# A nanobody against the PDZ domain of human CARD14

Target, the PDZ domain of human caspase recruitment domain-containing protein 14: QVTMLAFQGDALLEQISVIGGNLTGIFIHRVTPGSAADQMALRPGTQIVMVDYEASEPLFKAVLEDTTLEEAVGLLRRVDGFCCLSVKVNT

Starting nanobody (VHH): QVQLVESGGGLVQAGGSLRLSCAASGYGFRIQDAGWFRQAPGKEREGVAAMNVDEGRALYADSVKGRFTISRDKGKNTVYLQMDSLKPEDTATYYCAANSPDDETPGYAHWGQGTQVTVSS

Modelled complex:
């Protein structure tokens, strides 16, 4: 089941780290205590399905379900400012 | 048990204003974090604004900065979205989403059913 959250995504890869990428998806590995991601209850094992944020265009959207880990890290490094994550929760 | 109910949507001419409300109910439920999202037909849902209710700190998507204001009334357990200078591209169903301090799920745990905003040219 997919839900969304919005938060301050500056330096997102200082707030979270990710693993995965072999057609299994991209999953949070660690969440920095006290970060905005932590405050929004992101936890290890949460799957990030999509991230969107505003850069120089109306809205940058990155779908992460089919990426390699290297591709996902590169996309997540670009996140800045107000961002929205679409995530899957375990059932 | 927890319900979020949006209200205040409607039809308005370009340049007009609307104020959306999101009232939370449920025994012991207190909004800690809230957000407004919108979805136009044929498009994916997108974030509009977010707020930490205790701190009052607001964040906005660039497309709405300067036109929309998120606010809250802690006593009423209610979050608002004031929408000014509305444009036809703001037409969408608007959803409220929220957590309490007790929610442990990633993302917003509770979502409203949505309220329609239609901006005519």
């Amino acid at each position: 089941q997919v839900t969304m959250l919005a938060f301050q995504g500056d330096a997102l890869l200082e707030q979270i780290s990710v693993i995965g990428g072999n057609l299994t998806g991209i999953f949070i590995h660690r969440v920095t205590p006290g970060s905005a991601a932590d405050q929004m209850a992101l936890r290890p094992g949460t799957q990030i399905v999509m991230v969107d944020y505003e850069a120089s265009e109306p809205l940058f959207k990155a779908v992460l379900e089919d990426t390699t880990l290297e591709e996902a890290v590169g996309l997540l490094r670009r996140v800045d400012g107000f961002c929205c994550l679409s995530v899957k929760v375990n059932t | 048990q927890v319900q979020l109910v949006e209200s205040g949507g409607g039809l308005v001419q370009a340049g007009g204003s609307l104020r959306l409300s999101c009232a939370a109910s449920g025994y012991g439920f207190r909004i800690q974090d809230a957000g407004w999202f919108r979805q136009a037909p044929g498009k994916e849902r997108e974030g509009v604004a977010a707020m930490n209710v205790d701190e009052g700190r607001a964040l906005y998507a660039d497309s709405v900065k300067g036109r929309f204001t998120i606010s809250r009334d802690k006593g009423k357990n209610t979050v608002y979205l004031q929408m000014d200078s509305l444009k036809p591209e703001d037409t969408a169903t608007y959803y409220c989403a929220a957590n309490s301090p007790d929610d442990e799920t990633p993302g917003y745990a509770h979502w409203g059913q949505g309220t329609q905003v239609t901006v005519s040219s």

The site runs along the target strand from Thr3 to Gln8 and takes in Met40 on a helix, Thr46 in a loop, and Phe82, Cys84 and Val89 on other strands. The nanobody meets it with its CDR loops and with framework residues, including Phe37 and Trp111 against target Met4. Numbering is sequential along each chain rather than by an antibody scheme, and every substitution is in the binder.

All structures and binding outcomes here come from computation, and none has been measured. Each trial is made from, and compared with, the baseline, meaning the best design up to that point.

## CDR3 and the target's first strand

Trial 1 combines p.Leu59Asp and p.Tyr108Lys. Binder Leu59, in CDR2, rests on target Phe7, Gln8 and Phe82. Binder Tyr108, in CDR3, hydrogen-bonds to target Thr3, Met4 and Ala6 and lies against Leu5 and Met40. Predicted binding is sharply reduced, and the model finds no reliable binding mode. Both substitutions bring charge to largely nonpolar surfaces, so either could be responsible.

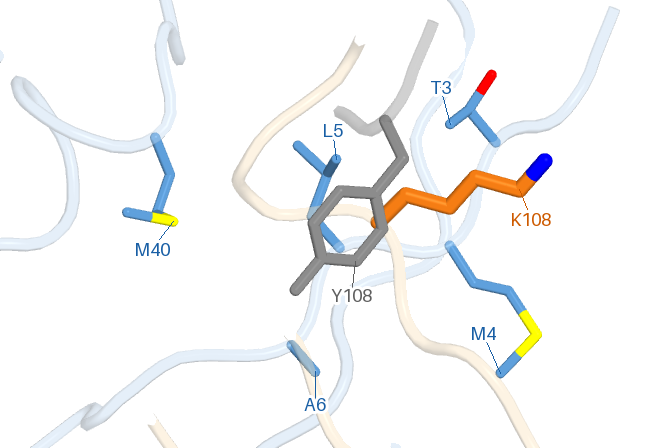
The p.Tyr108Lys substitution near target Thr3 to Ala6 and Met40, with the old side chain gray, the new one orange and target residues blue. Here and below, any dashes link polar atoms that lie close in one sampled model; the description keeps to bonds found in a majority of the models.

Trial 2 pairs p.Pro106Leu with p.Gly107Lys. In CDR3, Pro106 sits against target Thr46 and Val89, while Gly107 grazes Thr3 to Leu5 and Met40. Predicted affinity is much lower, with no dependable pose. The larger side chains may crowd the interface, or the loop may need the backbone shape that proline and glycine allow.

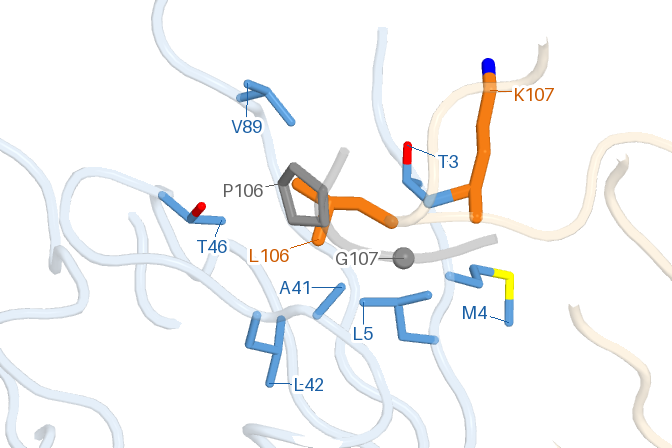
Binder p.Pro106Leu and p.Gly107Lys with target residues including Met4, Thr46 and Val89.

Trial 3 makes p.Thr105Trp and p.Tyr108Leu. Binder Thr105 only brushes target Met40 and Ala41, whereas Tyr108 is closely engaged with the first strand. By the model, the variant is far less likely to bind, and its placement is uncertain. Leucine preserves nonpolar character but lacks tyrosine's ring and hydroxyl; the bulky tryptophan may also interfere.

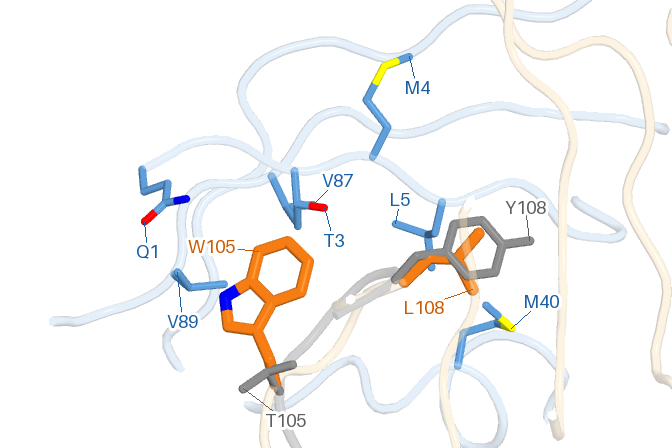
Binder p.Tyr108Leu and p.Thr105Trp, overlaid on the earlier pose, near target Met4, Leu5, Met40 and Val89.

Trial 4 introduces p.Glu104Phe and p.Gly107Asp. Both original residues make only glancing contact, Glu104 with target Ala41 and Gly107 with the first strand and Met40. Predicted binding is greatly reduced, and no convincing complex emerges. Light contact need not mean spare room: aspartate could force a charge against the strand, although the phenylalanine cannot be cleared of blame.

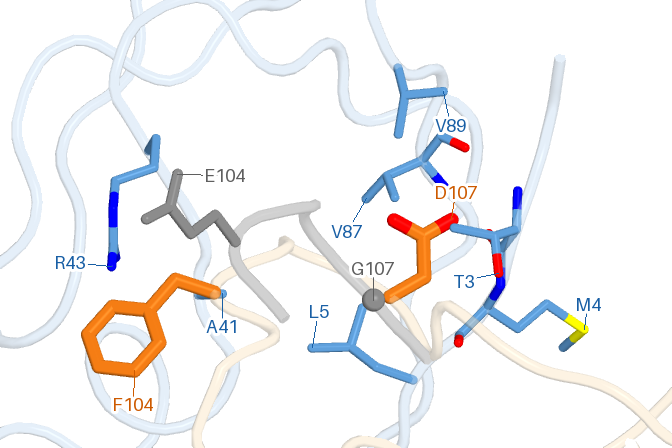
Binder p.Gly107Asp and p.Glu104Phe, overlaid on the earlier pose, near target Met4, Leu5, Ala41 and Arg43.

Trial 5 joins p.Thr105Ser to p.Pro106His, altering the light touch on target Met40 and Ala41 and the packing against Thr46 and Val89. Predicted affinity is far lower, and the model cannot settle on a pose. Since serine closely resembles threonine, the large histidine ring is the likelier cause, though it is not tested alone.

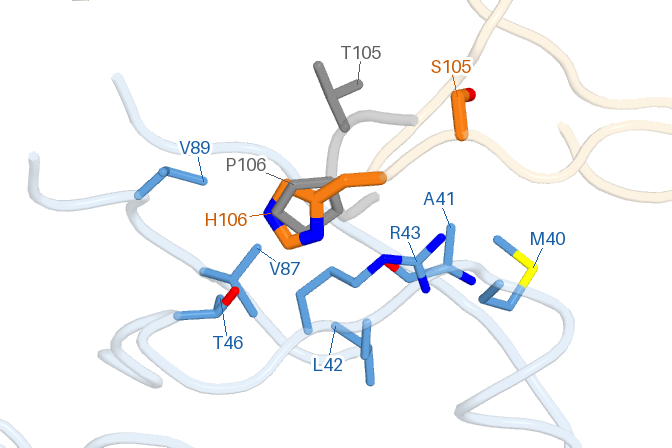
Binder p.Pro106His and p.Thr105Ser beside target Met40 to Arg43, Thr46 and Val89.

## The Phe82 patch and the CDR3 contacts

Trial 6 combines p.Asp33Asn and p.Leu59Tyr. Binder Asp33, in CDR1, lies on target Met40, and Leu59 covers Phe7, Gln8 and Phe82. Predicted binding is improved, and both substitutions enter the baseline.

Asn33 still meets target Met40, and Tyr59 keeps Gln8 and Phe82 but not Phe7. Elsewhere, binder Glu44 trades packing on target Met50 for a salt bridge with Lys61, and binder Thr105 settles on target Val89. Near target Glu54, binder Asp62 loses its packing and binder Glu46 brings a like charge close. A neutral amide plausibly suits methionine better than a carboxylate does, and an aromatic ring may suit Phe82, but the two effects cannot be separated.

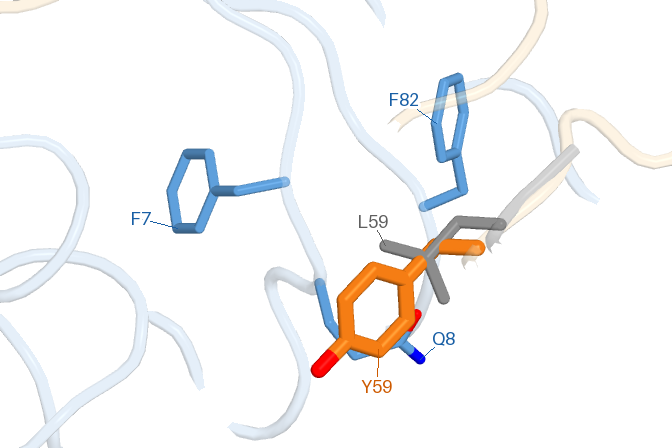
Binder p.Leu59Tyr against target Phe7, Gln8 and Phe82.

Trial 7 makes p.Pro106Ile and p.Gly107Arg. In the new baseline, Pro106 leans on target Thr46 and Gly107 skims Met4 and Leu5. The model rates this variant much less likely to bind and gives it no trustworthy pose. As in trial 2, branched and long side chains together may overfill a tight stretch of the loop.

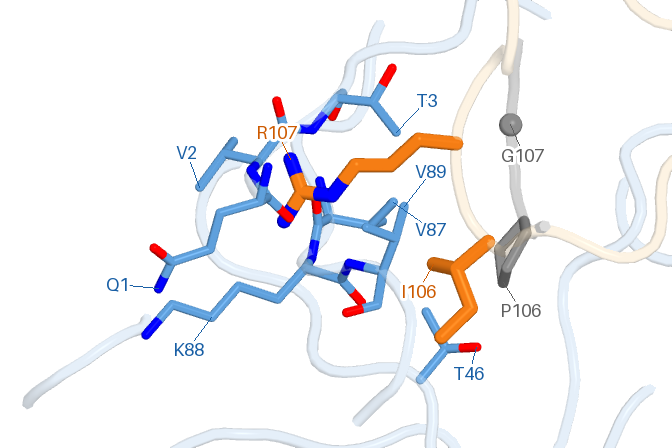
Binder p.Pro106Ile and p.Gly107Arg, overlaid on the earlier pose, near target Thr3, Thr46, Val87 and Val89.

Trial 8 tests p.Thr105Ile alone, where the threonine rests on target Val89. Predicted binding is essentially unchanged, so threonine stays. Isoleucine makes the same contact, which suggests that extra nonpolar surface earns little here.

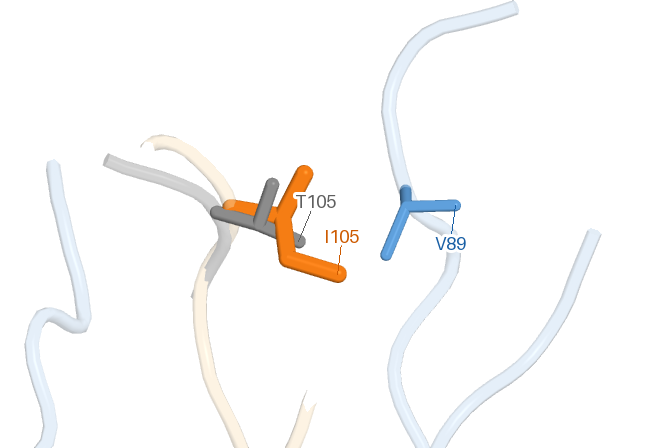
Binder p.Thr105Ile next to target Val89.

Trial 9 pairs p.Tyr59Asn with p.Tyr108Gln. Binder Tyr59 lies on target Gln8 and Phe82; Tyr108 packs against Met4, Leu5 and Met40 and hydrogen-bonds to Thr3 and Ala6. Predicted affinity is much lower, with no well-defined complex. Amides can form hydrogen bonds, but probably cannot replace the broad packing faces of these rings.

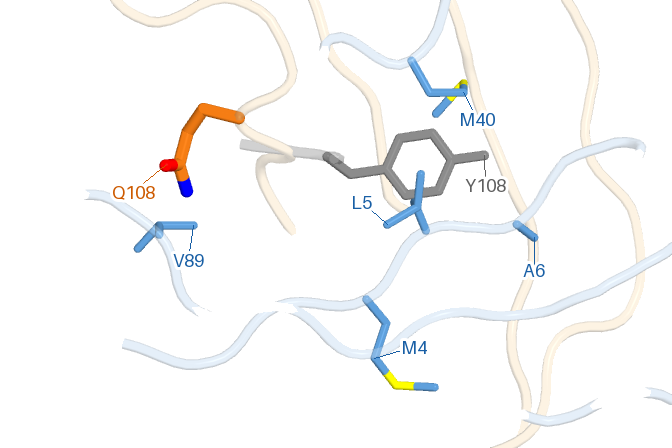
Binder p.Tyr108Gln, overlaid on the earlier pose, near target Met4, Leu5, Ala6 and Met40.

Trial 10 brings together p.Tyr59Trp and p.Gly107Lys, replacing the ring on target Gln8 and Phe82 and the glycine beside Met4 and Leu5. Predicted binding is severely reduced, and the pose is unreliable. Every variant that replaces Gly107 has fared this way, so the lysine is suspect and tryptophan's own effect remains unknown.

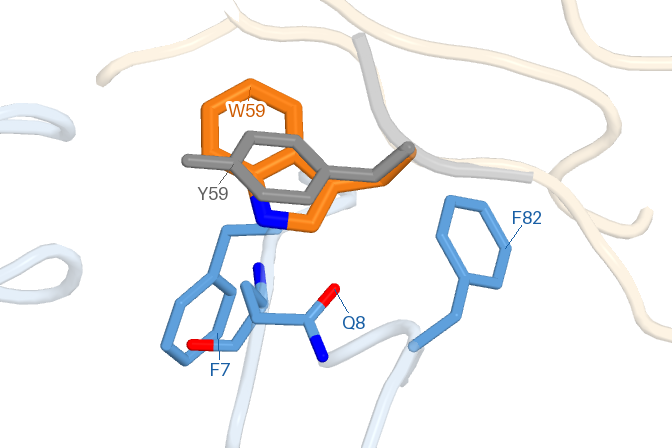
Binder p.Tyr59Trp with target Phe7, Gln8 and Phe82.

## CDR2 and the surface from Ala6 to Gln39

Trial 11 is p.Glu55Asp, at a CDR2 residue that just reaches target Gln39. Predicted affinity is about the same, and the baseline stands. The shorter aspartate has no persistent target contact, suggesting that the original touch contributes little.

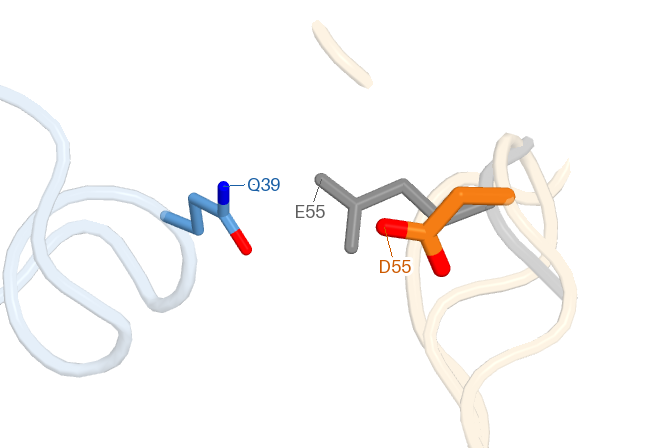
Binder p.Glu55Asp and target Gln39.

Trial 12 combines p.Ala50Val and p.Tyr108Pro. Binder Ala50, in CDR2, sits against target Ala6, whose backbone also hydrogen-bonds to the Tyr108 side chain. The variant is far less likely to bind, by the model, which finds no secure placement. Proline removes both the ring and the backbone NH, a poor match for lying along a strand. Any crowding from valine is masked.

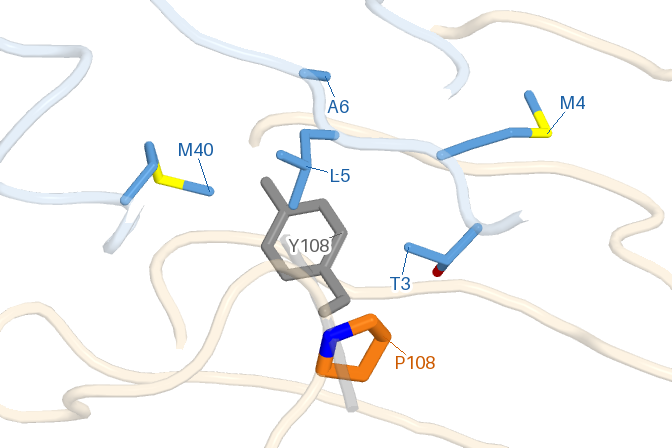
Binder p.Tyr108Pro beside target Thr3 to Ala6 and Met40.

Trial 13 makes only p.Tyr108Ser, removing the ring that lies on target Met4, Leu5 and Met40 and carries a hydroxyl to Ala6. Predicted binding is greatly reduced, with no credible pose. Changing this position is therefore enough to lose the modelled complex. Serine has a hydroxyl, but presumably neither the reach nor the packing surface.

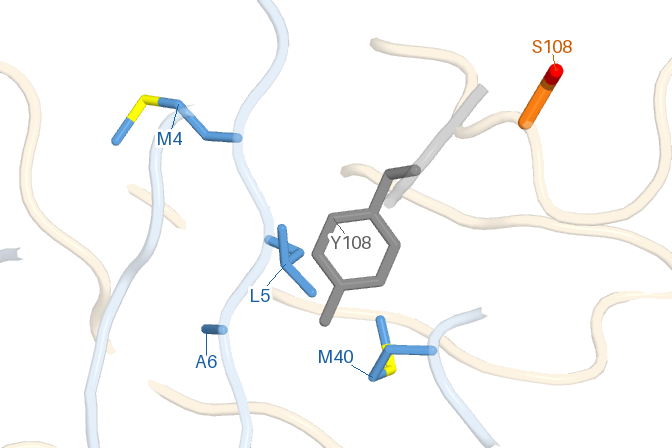
Binder p.Tyr108Ser, overlaid on the earlier pose, near target Met4, Leu5, Ala6 and Met40.

Trial 14 introduces p.Arg57Ala and p.Thr105Asp. Binder Arg57, in CDR2, has no lasting target contact, while Thr105 rests on target Val89. Predicted affinity is higher, and both substitutions are carried forward. Ala57 lightly touches target Gln39, Asp105 stays on Val89, and binder Pro106 now also packs against Val87. The loop may seat a little differently, but these contacts neither clearly explain the gain nor assign it to one substitution.

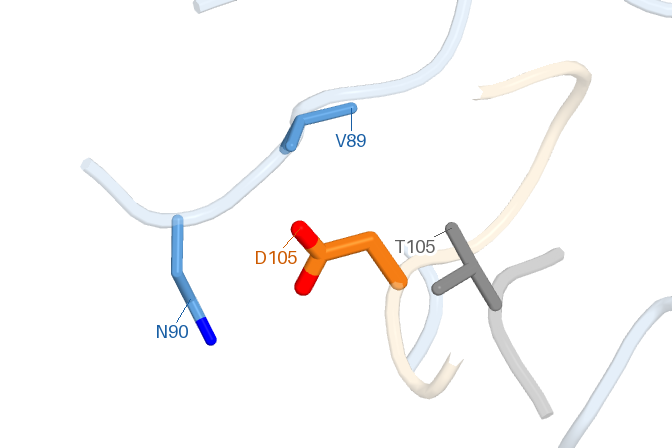
Binder p.Thr105Asp near target Val89 and Asn90.

Trial 15 tests p.Asn52Asp, at a CDR2 side chain that hydrogen-bonds to the backbone of target Gln39. Predicted binding is effectively unchanged, and asparagine is retained. Aspartate loses the bond and only grazes Gln39, so that interaction appears dispensable.

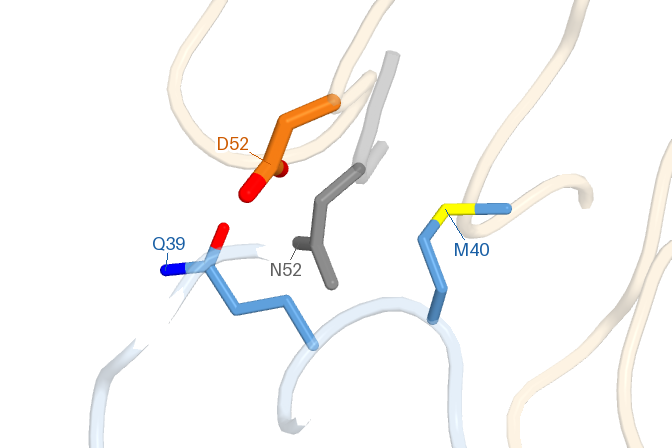
Binder p.Asn52Asp beside target Gln39 and Met40.

## CDR3 between the Thr46 loop and the first strand

Trial 16 makes p.Pro106Gly, removing the ring that meets target Thr46 and Val87. The variant is about as likely to bind, by the model, and is not adopted. Glycine skims target Ala41 to Arg43, Thr46, Val87 and Val89. Proline's rigidity thus seems unnecessary, which makes bulk a better explanation for any part this position played in the earlier losses.

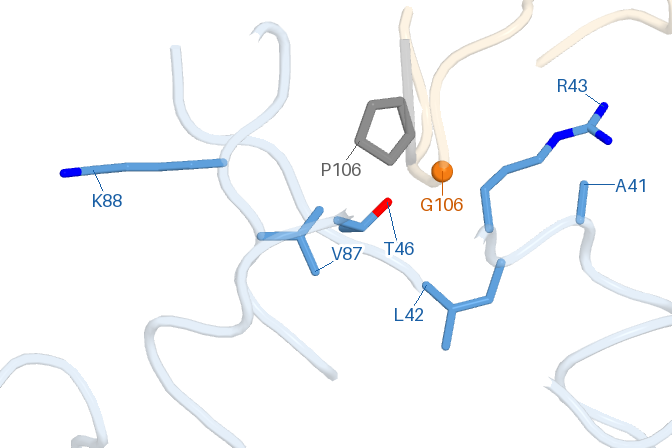
Binder p.Pro106Gly among target Ala41 to Arg43, Thr46 and Val87.

Trial 17 is p.Tyr108Ile alone. The tyrosine pairs backbone to backbone with target Met4, hydrogen-bonds to Thr3 and Ala6, and packs on Met4, Leu5 and Met40. Predicted affinity is far lower, and no reliable pose remains. Together with trial 13, this suggests that neither a hydroxyl nor nonpolar bulk suffices; tyrosine supplies both on a long, flat frame.

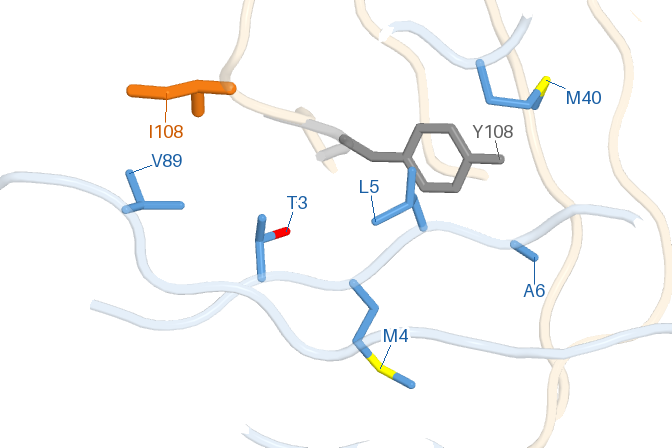
Binder p.Tyr108Ile, overlaid on the earlier pose, near target Thr3 to Ala6, Met40 and Val89.

Trial 18 makes p.Pro106Ser, again replacing the proline against target Thr46 and Val87. Predicted binding is improved, and serine joins the baseline. Ser106 packs against target Leu42 and Thr46 and hydrogen-bonds to the Thr46 side chain and the Arg43 backbone. Because glycine brings no gain, the benefit probably comes from a hydroxyl small enough to fit among these polar groups.

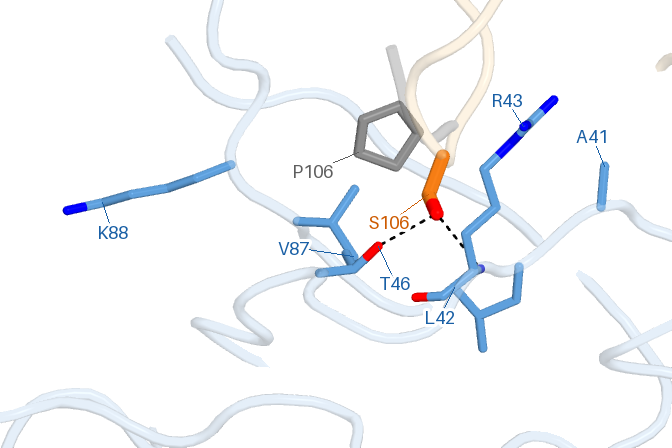
Binder p.Pro106Ser among target Leu42, Arg43, Thr46 and Val87.

## The whole interface

The best design overall carries p.Asp33Asn, p.Arg57Ala, p.Leu59Tyr, p.Thr105Asp and p.Pro106Ser. Its predicted affinity is much higher than that of the starting nanobody, and its interface is modelled with confidence.

Final nanobody: QVQLVESGGGLVQAGGSLRLSCAASGYGFRIQNAGWFRQAPGKEREGVAAMNVDEGAAYYADSVKGRFTISRDKGKNTVYLQMDSLKPEDTATYYCAANSPDDEDSGYAHWGQGTQVTVSS

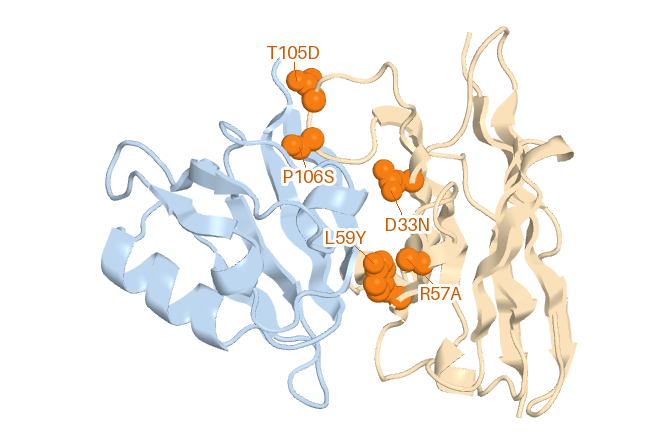
The final complex, with the target pale blue, the binder pale orange and the side chains that differ from the start as orange spheres.

The predictions favor an interface built on binder Tyr108, with its backbone paired to the target's first strand, its ring on Met4 and Leu5, and its hydroxyl at Ala6. Every replacement tried is heavily penalized, although no other aromatic residue is tested. Binder Phe37 and Trp111, never varied, also cover target Met4.

At binder position 106 the model prefers a small hydrogen-bonding side chain facing target Arg43 and Thr46, while the backbone of binder residues 103 and 104 also bonds to Arg43. It favors Tyr59, which lies on target Phe82 and in the final design hydrogen-bonds to Gln39, together with neutral Asn33 on target Met40. Ala57 and Asp105 are likewise supported only as a pair. Binder positions 52, 55 and 105 tolerate some variation.

The predictions argue against replacing Tyr108 and, on the weaker evidence of paired substitutions, against bulky side chains at 106, charged ones in place of Gly107, and small polar ones at 59.